# Design review: a minibinder for RimM

The target is ribosome maturation factor RimM from Bacteroidales.

Target sequence: MSEDVDLIQVARILKSNGTDGELLISFRDIAPEDIDTQEPVFIYCDGLPVPFFITAFAQRGRNRALVKFADVNSFDDAEEICGQAVYVNAEDYSDLDTSEEGDFSMLAGWTLEDAEGVKIGTITDYENIPGNPCLYVETKNGQVMIPLHEELILSIDEKNQTLTMEIPEGLI

Starting binder sequence: SYEKYFRRYEKAIERMENPEKRLQLYMMLLSLIEELIEERIASGEVGSEELRRLIERYDRISKEYEEFKREYEERLRQ

Folding the sequences together gives this model.
């Protein structure tokens, strides 16, 4: 067994701030002041986890911060990663509460299968759209958005990080 | 192209002072490149310039990883 890195979501990039690559980031499950700025964070870019180092950090309220990343130095650089979730190496944050709430953001990185066991793709994010929560899934044909309703969930396999659900017709 | 993501990994590896974490970054980068190579071969994209560049990068990073790992393991024995 290789020593795979276990990435967990701790934040989301809300918007760019100014024209020099600064980003407003909202944290969940970790206080902004507890992030280890000596370790890289990871952001999925084109479906790939890419490391970013924090070079400046200024807390803005209880769960937000203005953050500069190395080599993110323009408005265009910042806009390429706006809206993306921010991940960290779980090994470095062993006391994080992954919560029992109905927040399905922990599914990021899991495999999605249909009712017949066919792999649909890798879940990259969860969005709690009011009245219509959705998964973002990276498939071989690109990213798709799949509605997540409890009655569509057939099984949740935490050991294998696999979600099995009924996929509405016409989505794929 | 994935070139800018590879450069971020390579810079992260150079910056990482903790040797165990540097090895993790190497392994992540190698796994990522290997997956990209496999996808292009499976799609029938044999002989393309992009595939050639991926293979060349994989070989270079693999050599760097093995040399660093060997040197680190030797230091642990001292």
């Amino acid at each position: 067994m290789s020593e795979d890195v276990d990435l967990i979501q701790v934040a989301r990039i809300l918007k760019s701030n100014g024209t020099d690559g600064e980003l407003l980031i909202s944290f969940r499950d970790i206080a902004p002041e507890d992030i280890d700025t000596q370790e890289p964070v990871f952001i999925y870019c084109d479906g790939l986890p890419v490391p970013f180092f924090i070079t400046a950090f200024a807390q803005r309220g209880r769960n937000r911060a203005l953050v500069k990343f190395a080599d993110v130095n323009s408005f265009d650089d910042a806009e390429e990663i706006c809206g993306q979730a921010v991940y960290v190496n779980a090994e470095d944050y062993s006391d994080l509460d992954t919560s029992e709430e109905g927040d399905f953001s922990m599914l990021a990185g899991w495999t999605l299968e249909d009712a017949e066991g066919v792999k649909i793709g890798t879940i990259t994010d969860y969005e709690n759209i009011p009245g219509n929560p959705c998964l973002y899934v990276e498939t071989k044909n690109g990213q798709v958005m799949i509605p997540l309703h409890e009655e569509l969930i057939l099984s949740i396999d935490e050991k294998n990080q696999t979600l099995t659900m009924e996929i509405p017709e016409g989505l794929i | 192209s994935y070139e800018k993501y590879f450069r971020r990994y390579e810079k992260a590896i150079e910056r990482m002072e903790n040797p165990e974490k540097r090895l993790q970054l190497y392994m992540m980068l190698l796994s990522l490149i290997e997956e990209l190579i496999e996808e292009r071969i499976a799609s029938g994209e044999v002989g393309s310039e992009e595939l050639r560049r991926l293979i060349e990068r994989y070989d270079r990073i693999s050599k760097e990883y093995e040399e660093f790992k060997r040197e680190y393991e030797e230091r642990l024995r001292q």

All structures and binding effects here are computed predictions, not experimental measurements.

## Lys4→Arg

Lys4→Arg, when placed in the starting design, leaves predicted binding about where it was. In the binder's first helix, either side chain forms a salt bridge with target Glu80, which suggests that either source of positive charge will do. The starting design remains the current lead.

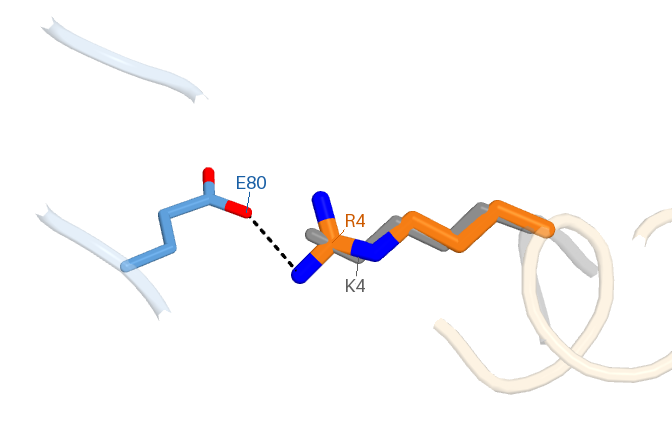
Lys4→Arg beside target Glu80, with the old side chain in gray, the new one in orange and target residues in blue. Throughout, dashed lines are the polar contacts of just the one model drawn; the text counts only contacts that most of the models share.

## Lys21→Met

Lys21→Met, applied to this binder, yields a much looser predicted binder of RimM. Lys21, in the second helix, forms a salt bridge with target Asp92, whereas methionine only rests against target Asn89. An uncharged contact appears to be a poor trade for the charge pair, and Lys21 stays.

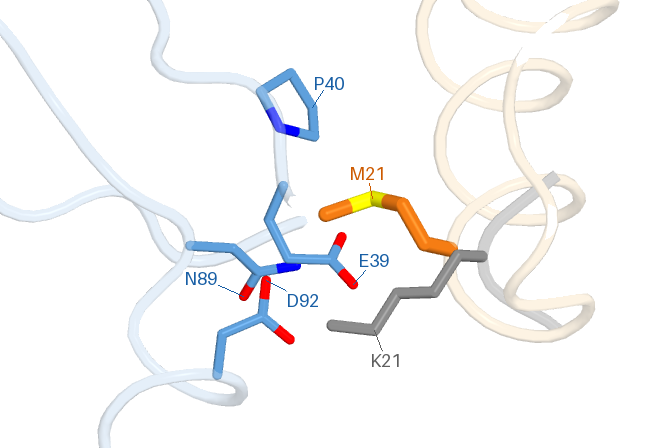
Lys21→Met with target Glu39, Pro40, Asn89 and Asp92.

## Leu32→His

If Leu32→His is made, binding is expected to be poorer. Leu32, further along the second helix, lies against target Leu48. Histidine keeps that contact and reaches target Pro49, but binder Tyr9 stops packing against the same proline. A polar ring may fit badly in this nonpolar spot and disturb its neighbor. The swap is dropped.

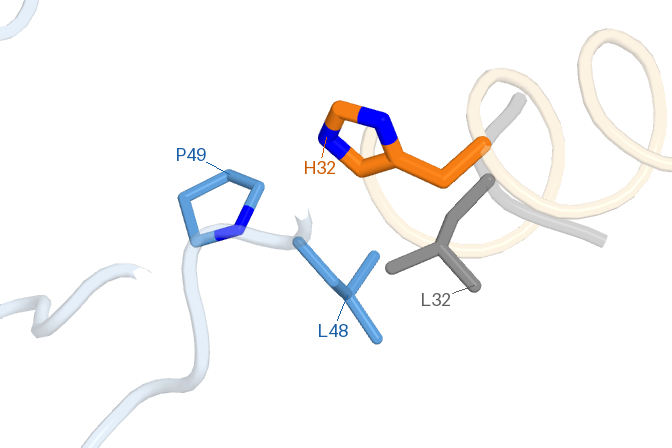
Leu32→His with target Leu48 and Pro49.

## Arg8→Lys

All told, the Arg8→Lys variant is predicted to bind more weakly. From the first helix, Arg8 lies against target Val50, Phe52 and Asp71 and hydrogen-bonds to the target backbone at Ala70 and Asp71. Lysine retains only the Val50 and Phe52 contacts. Since the charge is unchanged, the loss probably reflects arginine's longer reach and its branched group of hydrogen-bond donors. Arg8 stays.

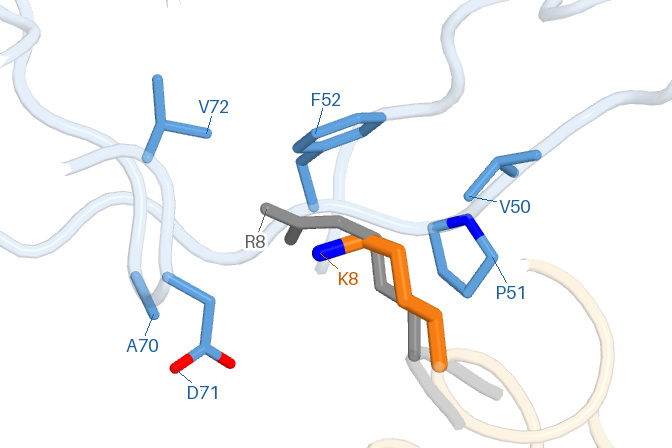
Arg8→Lys with target Val50, Phe52, Ala70 and Asp71.

## Arg8→Met

Taken alone, the Arg8→Met variant is modelled as binding less tightly than the current lead. Like lysine, methionine covers target Val50 and Phe52 but gives up the backbone hydrogen bonds and the Asp71 contact. It seems to replace only arginine's nonpolar stem, and is not kept.

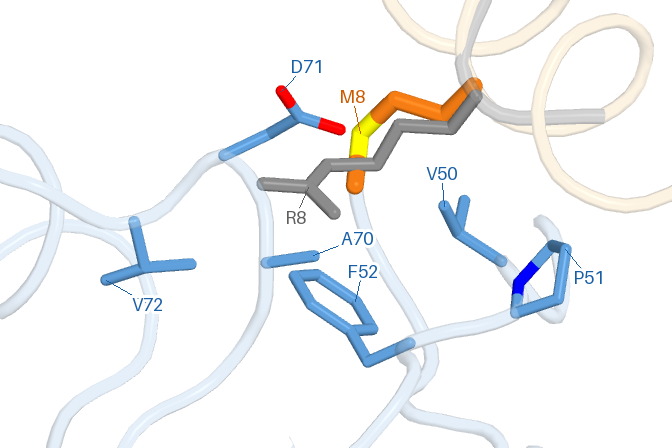
Arg8→Met with target Val50, Phe52, Ala70 and Asp71.

## Glu71→Ala

Placed in the current lead, Glu71→Ala leaves computed binding essentially unchanged. Binder position 71 lies in the third helix, and neither side chain makes lasting contact with the target, which fits the indifference. The lead keeps its glutamate.

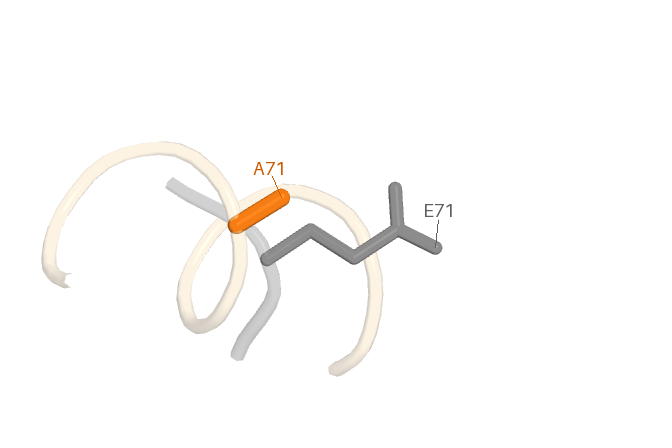
Glu71→Ala on the binder, with no target residue near enough to draw.

## Arg8→Phe

Arg8→Phe yields a far looser binder in the predictions. The ring touches target Val50, Phe52 and Asp71 but cannot supply arginine's hydrogen bonds. Binder Tyr9 also loses both its packing and its backbone hydrogen bond at target Pro49, and binder Lys11 loses its salt bridge to target Asp71. This wider disruption may be why the rigid ring costs more than flexible lysine or methionine. Arg8 is retained.

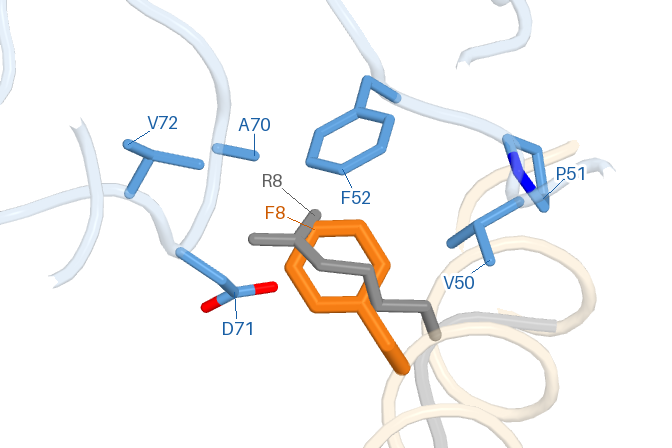
Arg8→Phe with target Val50, Phe52, Ala70 and Asp71.

## Lys21→Asn

With Lys21→Asn, binding is predicted to be poorer. The salt bridge to target Asp92 gives way to a hydrogen bond with target Glu39. The penalty is milder than with methionine, suggesting that these acidic surroundings prefer a polar group to a nonpolar one, and a positive charge to either. The lead keeps Lys21.

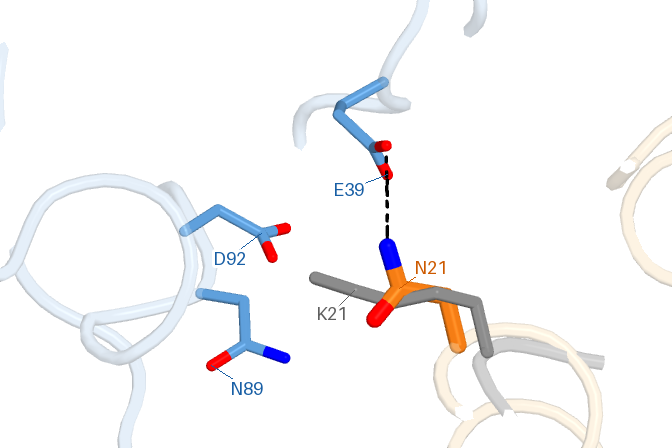
Lys21→Asn with target Glu39, Asn89 and Asp92.

## Arg15→Phe

Overall, the Arg15→Phe variant is computed to bind much like the current lead. Arg15, late in the first helix, leans on target Phe53, while phenylalanine finds no stable partner despite the nearby aromatic ring. The original contact seems to contribute little, and the lead is unchanged.

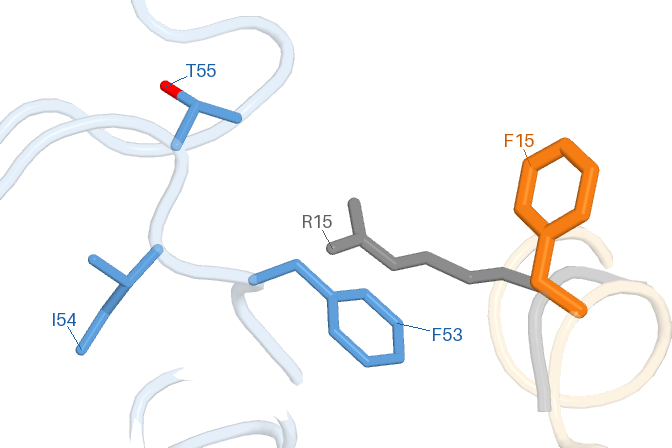
Arg15→Phe with target Phe53, Ile54 and Thr55.

## Arg75→Ser

On its own, the Arg75→Ser variant is expected to bind about as tightly as the current lead. Neither residue at this third-helix position holds a contact with the target. Binder Ser31 newly touches target Met1, with no evident benefit, and the swap is set aside.

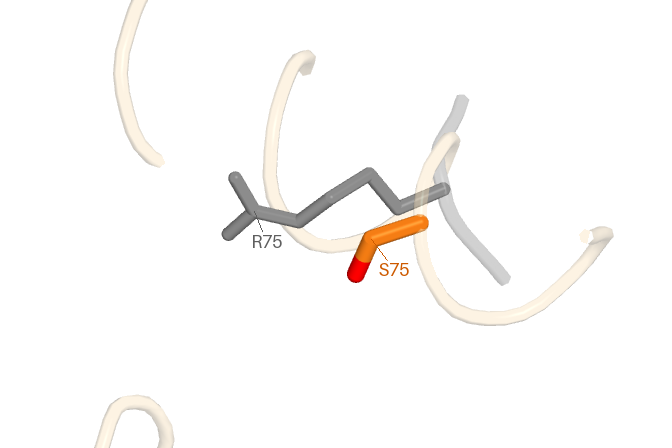
Arg75→Ser on the binder, with no target residue near enough to draw.

## Tyr5→Leu

Tyr5→Leu, when placed in the current lead, shifts predicted binding sharply for the worse. Tyr5, in the first helix, packs against target Cys45, Asp46 and Val50 and hydrogen-bonds to Asp46. Leucine touches the same residues without the hydrogen bond, and a new salt bridge from binder Lys4 to target Asp77 does not compensate. The missing hydroxyl or the change from a flat ring to a branched chain could contribute, but this variant cannot separate them. Tyr5 stays.

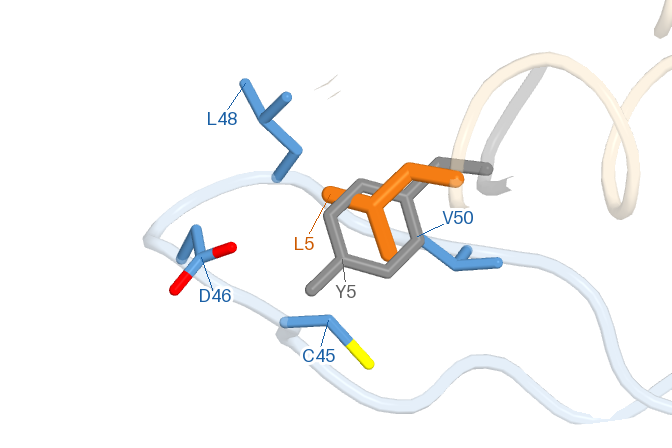
Tyr5→Leu with target Cys45, Asp46, Leu48 and Val50.

## Ala12→Trp

Applied to this binder, Ala12→Trp yields looser modelled binding. Ala12 sits on the first helix against target Pro51 and Phe53. Tryptophan keeps both and adds target Ala70, but binder Arg8, Arg15 and Met16 lose their packing against target Asp71, Phe53 and Pro40, respectively. The large ring probably crowds a place where a methyl group allows close approach, so alanine is kept.

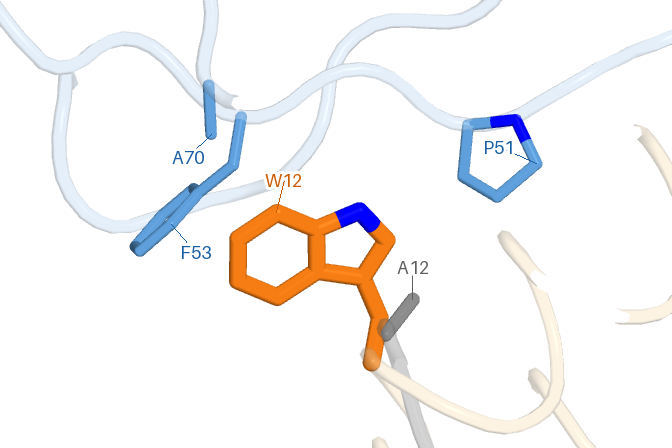
Ala12→Trp with target Pro51, Phe53 and Ala70.

## Tyr5→Asp

If Tyr5→Asp is made, predicted binding is comparable to the current lead's. Aspartate still touches target Cys45, Asp46 and Val50, but puts a like charge beside Asp46 in place of a hydrogen bond. Binder Arg8 loses its hydrogen bond to target Ala70 and its packing against Asp71, and binder Tyr9 loses its hydrogen bond to target Pro49.

Meanwhile, binder Tyr2, Arg15 and Leu32 gain contacts with target Asp46, Ala70 and Pro49, respectively. These may offset the losses, though the contacts do not clearly explain why aspartate fares so much better than leucine. The lead retains Tyr5.

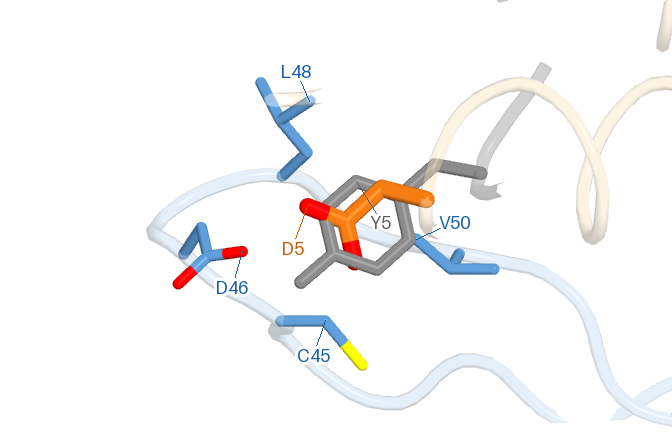
Tyr5→Asp with target Cys45, Asp46, Leu48 and Val50.

## Glu35→Thr

All told, the Glu35→Thr variant is predicted to bind more strongly. Glu35, in the second helix, has no lasting target contact, and threonine only grazes target Leu48, while binder Arg8 stops packing against target Asp71. These small changes do not account for the gain. Removing a negative charge near a nonpolar patch on an acidic target is one possible reason. This variant becomes the current lead.

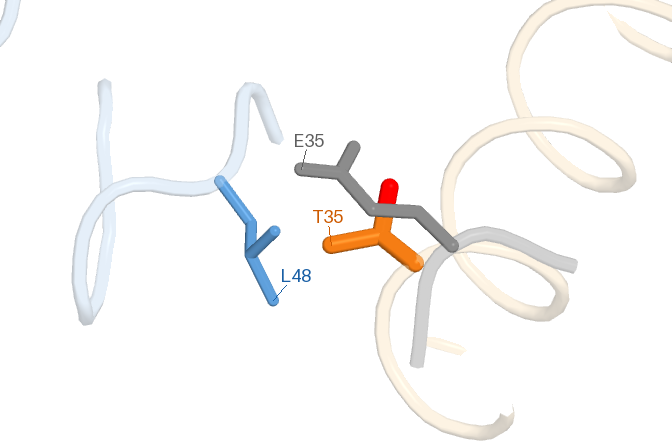
Glu35→Thr with target Leu48.

## Glu20→Ile

Added alone to the current lead, which now carries Thr35, Glu20→Ile is expected to give about equally tight binding. Glu20, in the second helix, has no steady partner on the target, and isoleucine merely brushes target Met1. So marginal a contact apparently adds little, and the swap is not carried forward.

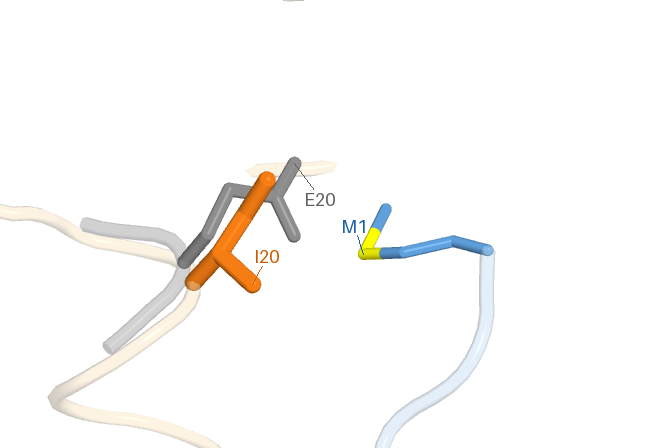
Glu20→Ile with target Met1.

## Tyr5→Asp

Tyr5→Asp, when placed in the Thr35 lead, shifts computed binding unfavorably. Aspartate again keeps tyrosine's packing partners but brings its charge close to target Asp46. Binder Arg8 loses its hydrogen bond to target Ala70, and binder Tyr9 loses both its hydrogen bond and its packing at target Pro49.

Binder Tyr2 gains a contact with target Asp46, and binder Lys4 and Arg8 gain salt bridges to target Asp77 and Glu80, respectively, but these seem insufficient. A swap that is neutral in one background can thus be costly in a close relative. Tyr5 stays.

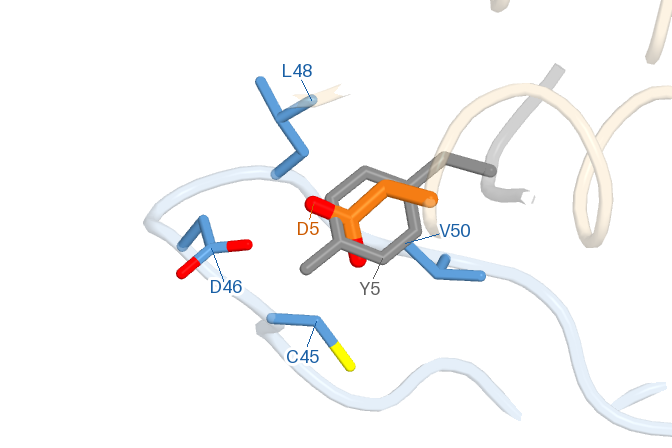
Tyr5→Asp beside target Cys45, Asp46, Leu48 and Val50.

## Leu32→Val

Leu32→Val, applied to the current lead, yields a tighter predicted binder. Valine preserves the contact with target Leu48 and adds Pro49. Histidine reaches those same residues, so the added contact alone is not the explanation. Valine is compact and nonpolar and leaves binder Tyr9's contacts intact, which plausibly makes it the better fit. The current lead now carries Glu35→Thr + Leu32→Val.

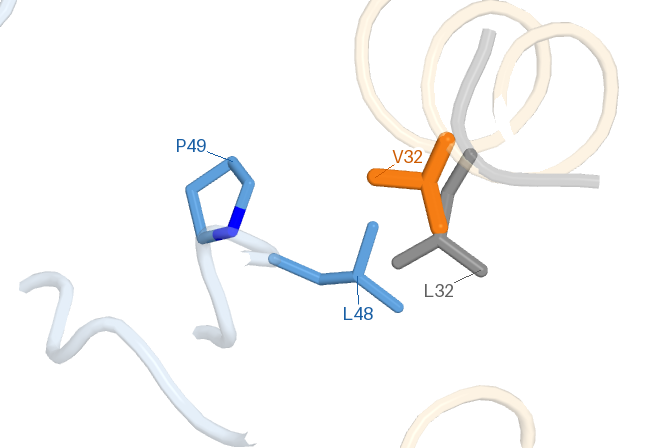
Leu32→Val with target Leu48 and Pro49.

## Tyr5→Asp

If Tyr5→Asp is made alongside Val32 and Thr35, binding is predicted to be far poorer. The hydrogen bond to target Asp46 is again replaced by a close pair of negative charges. Binder Tyr2 and Met16 gain packing against target Asp46 and Phe53, respectively, and binder Arg15 gains a salt bridge to target Asp71. Repulsion may contribute, but it is present in every background tried, so the contacts leave the size of this penalty unexplained. The swap is dropped.

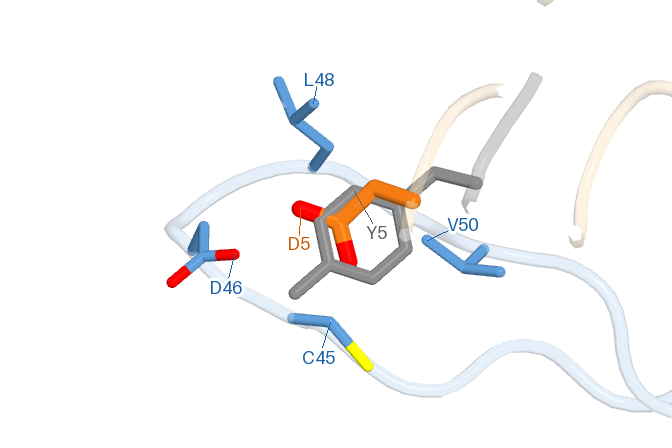
Tyr5→Asp among target Cys45, Asp46, Leu48 and Val50.

## The resulting design

The best design overall is Leu32→Val + Glu35→Thr. It is predicted to bind far better than the starting design, and its interface is modelled with confidence.

Final binder sequence: SYEKYFRRYEKAIERMENPEKRLQLYMMLLSVIETLIEERIASGEVGSEELRRLIERYDRISKEYEEFKREYEERLRQ

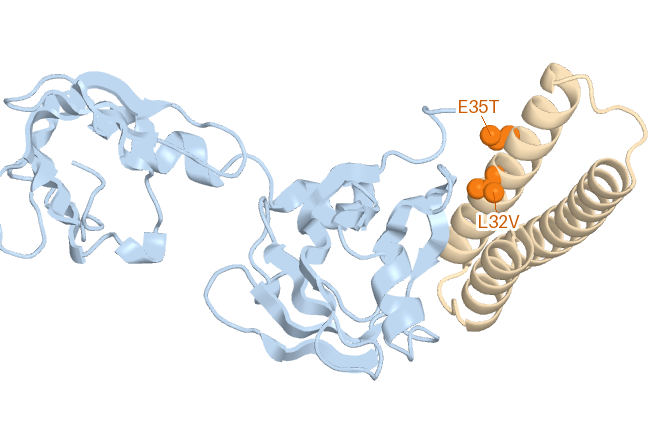
The whole final complex, with the target in pale blue, the binder in pale orange and the Leu32→Val + Glu35→Thr side chains as orange spheres.

## What RimM wants from a binder

The predictions favor a first helix that combines packing along target Cys45 to Phe53 with well-placed hydrogen bonds. Binder position 8 does best as arginine, which bonds to the target backbone at Ala70 and Asp71; lysine, methionine and especially phenylalanine fall short. Position 5 favors tyrosine against target Asp46, and position 12 favors a small side chain over target Pro51 and Phe53. Position 4 accepts lysine or arginine opposite target Glu80.

On the second helix, the predictions favor positively charged Lys21, which in the final design pairs with both Glu39 and Asp92 of the target. Near target Leu48, they favor compact, nonpolar valine at position 32 and neutral threonine over glutamate at position 35.

Other parts of the modelled interface are untested by swaps. Binder Tyr9 holds target Pro49 and Pro51, binder Lys11 pairs with target Asp71, and binder Gln24 hydrogen-bonds to target Asn89 and Glu91. Binder Leu25 and Met28 cover target Phe42, while binder Tyr2 and Leu36 meet target Leu48.

The predictions argue against bulk at binder position 12, histidine at 32, loss of the charge at 21, and leucine or aspartate at 5, even though the starting design tolerates aspartate. The swaps tried at binder positions 15, 20, 71 and 75 make little difference to predicted binding.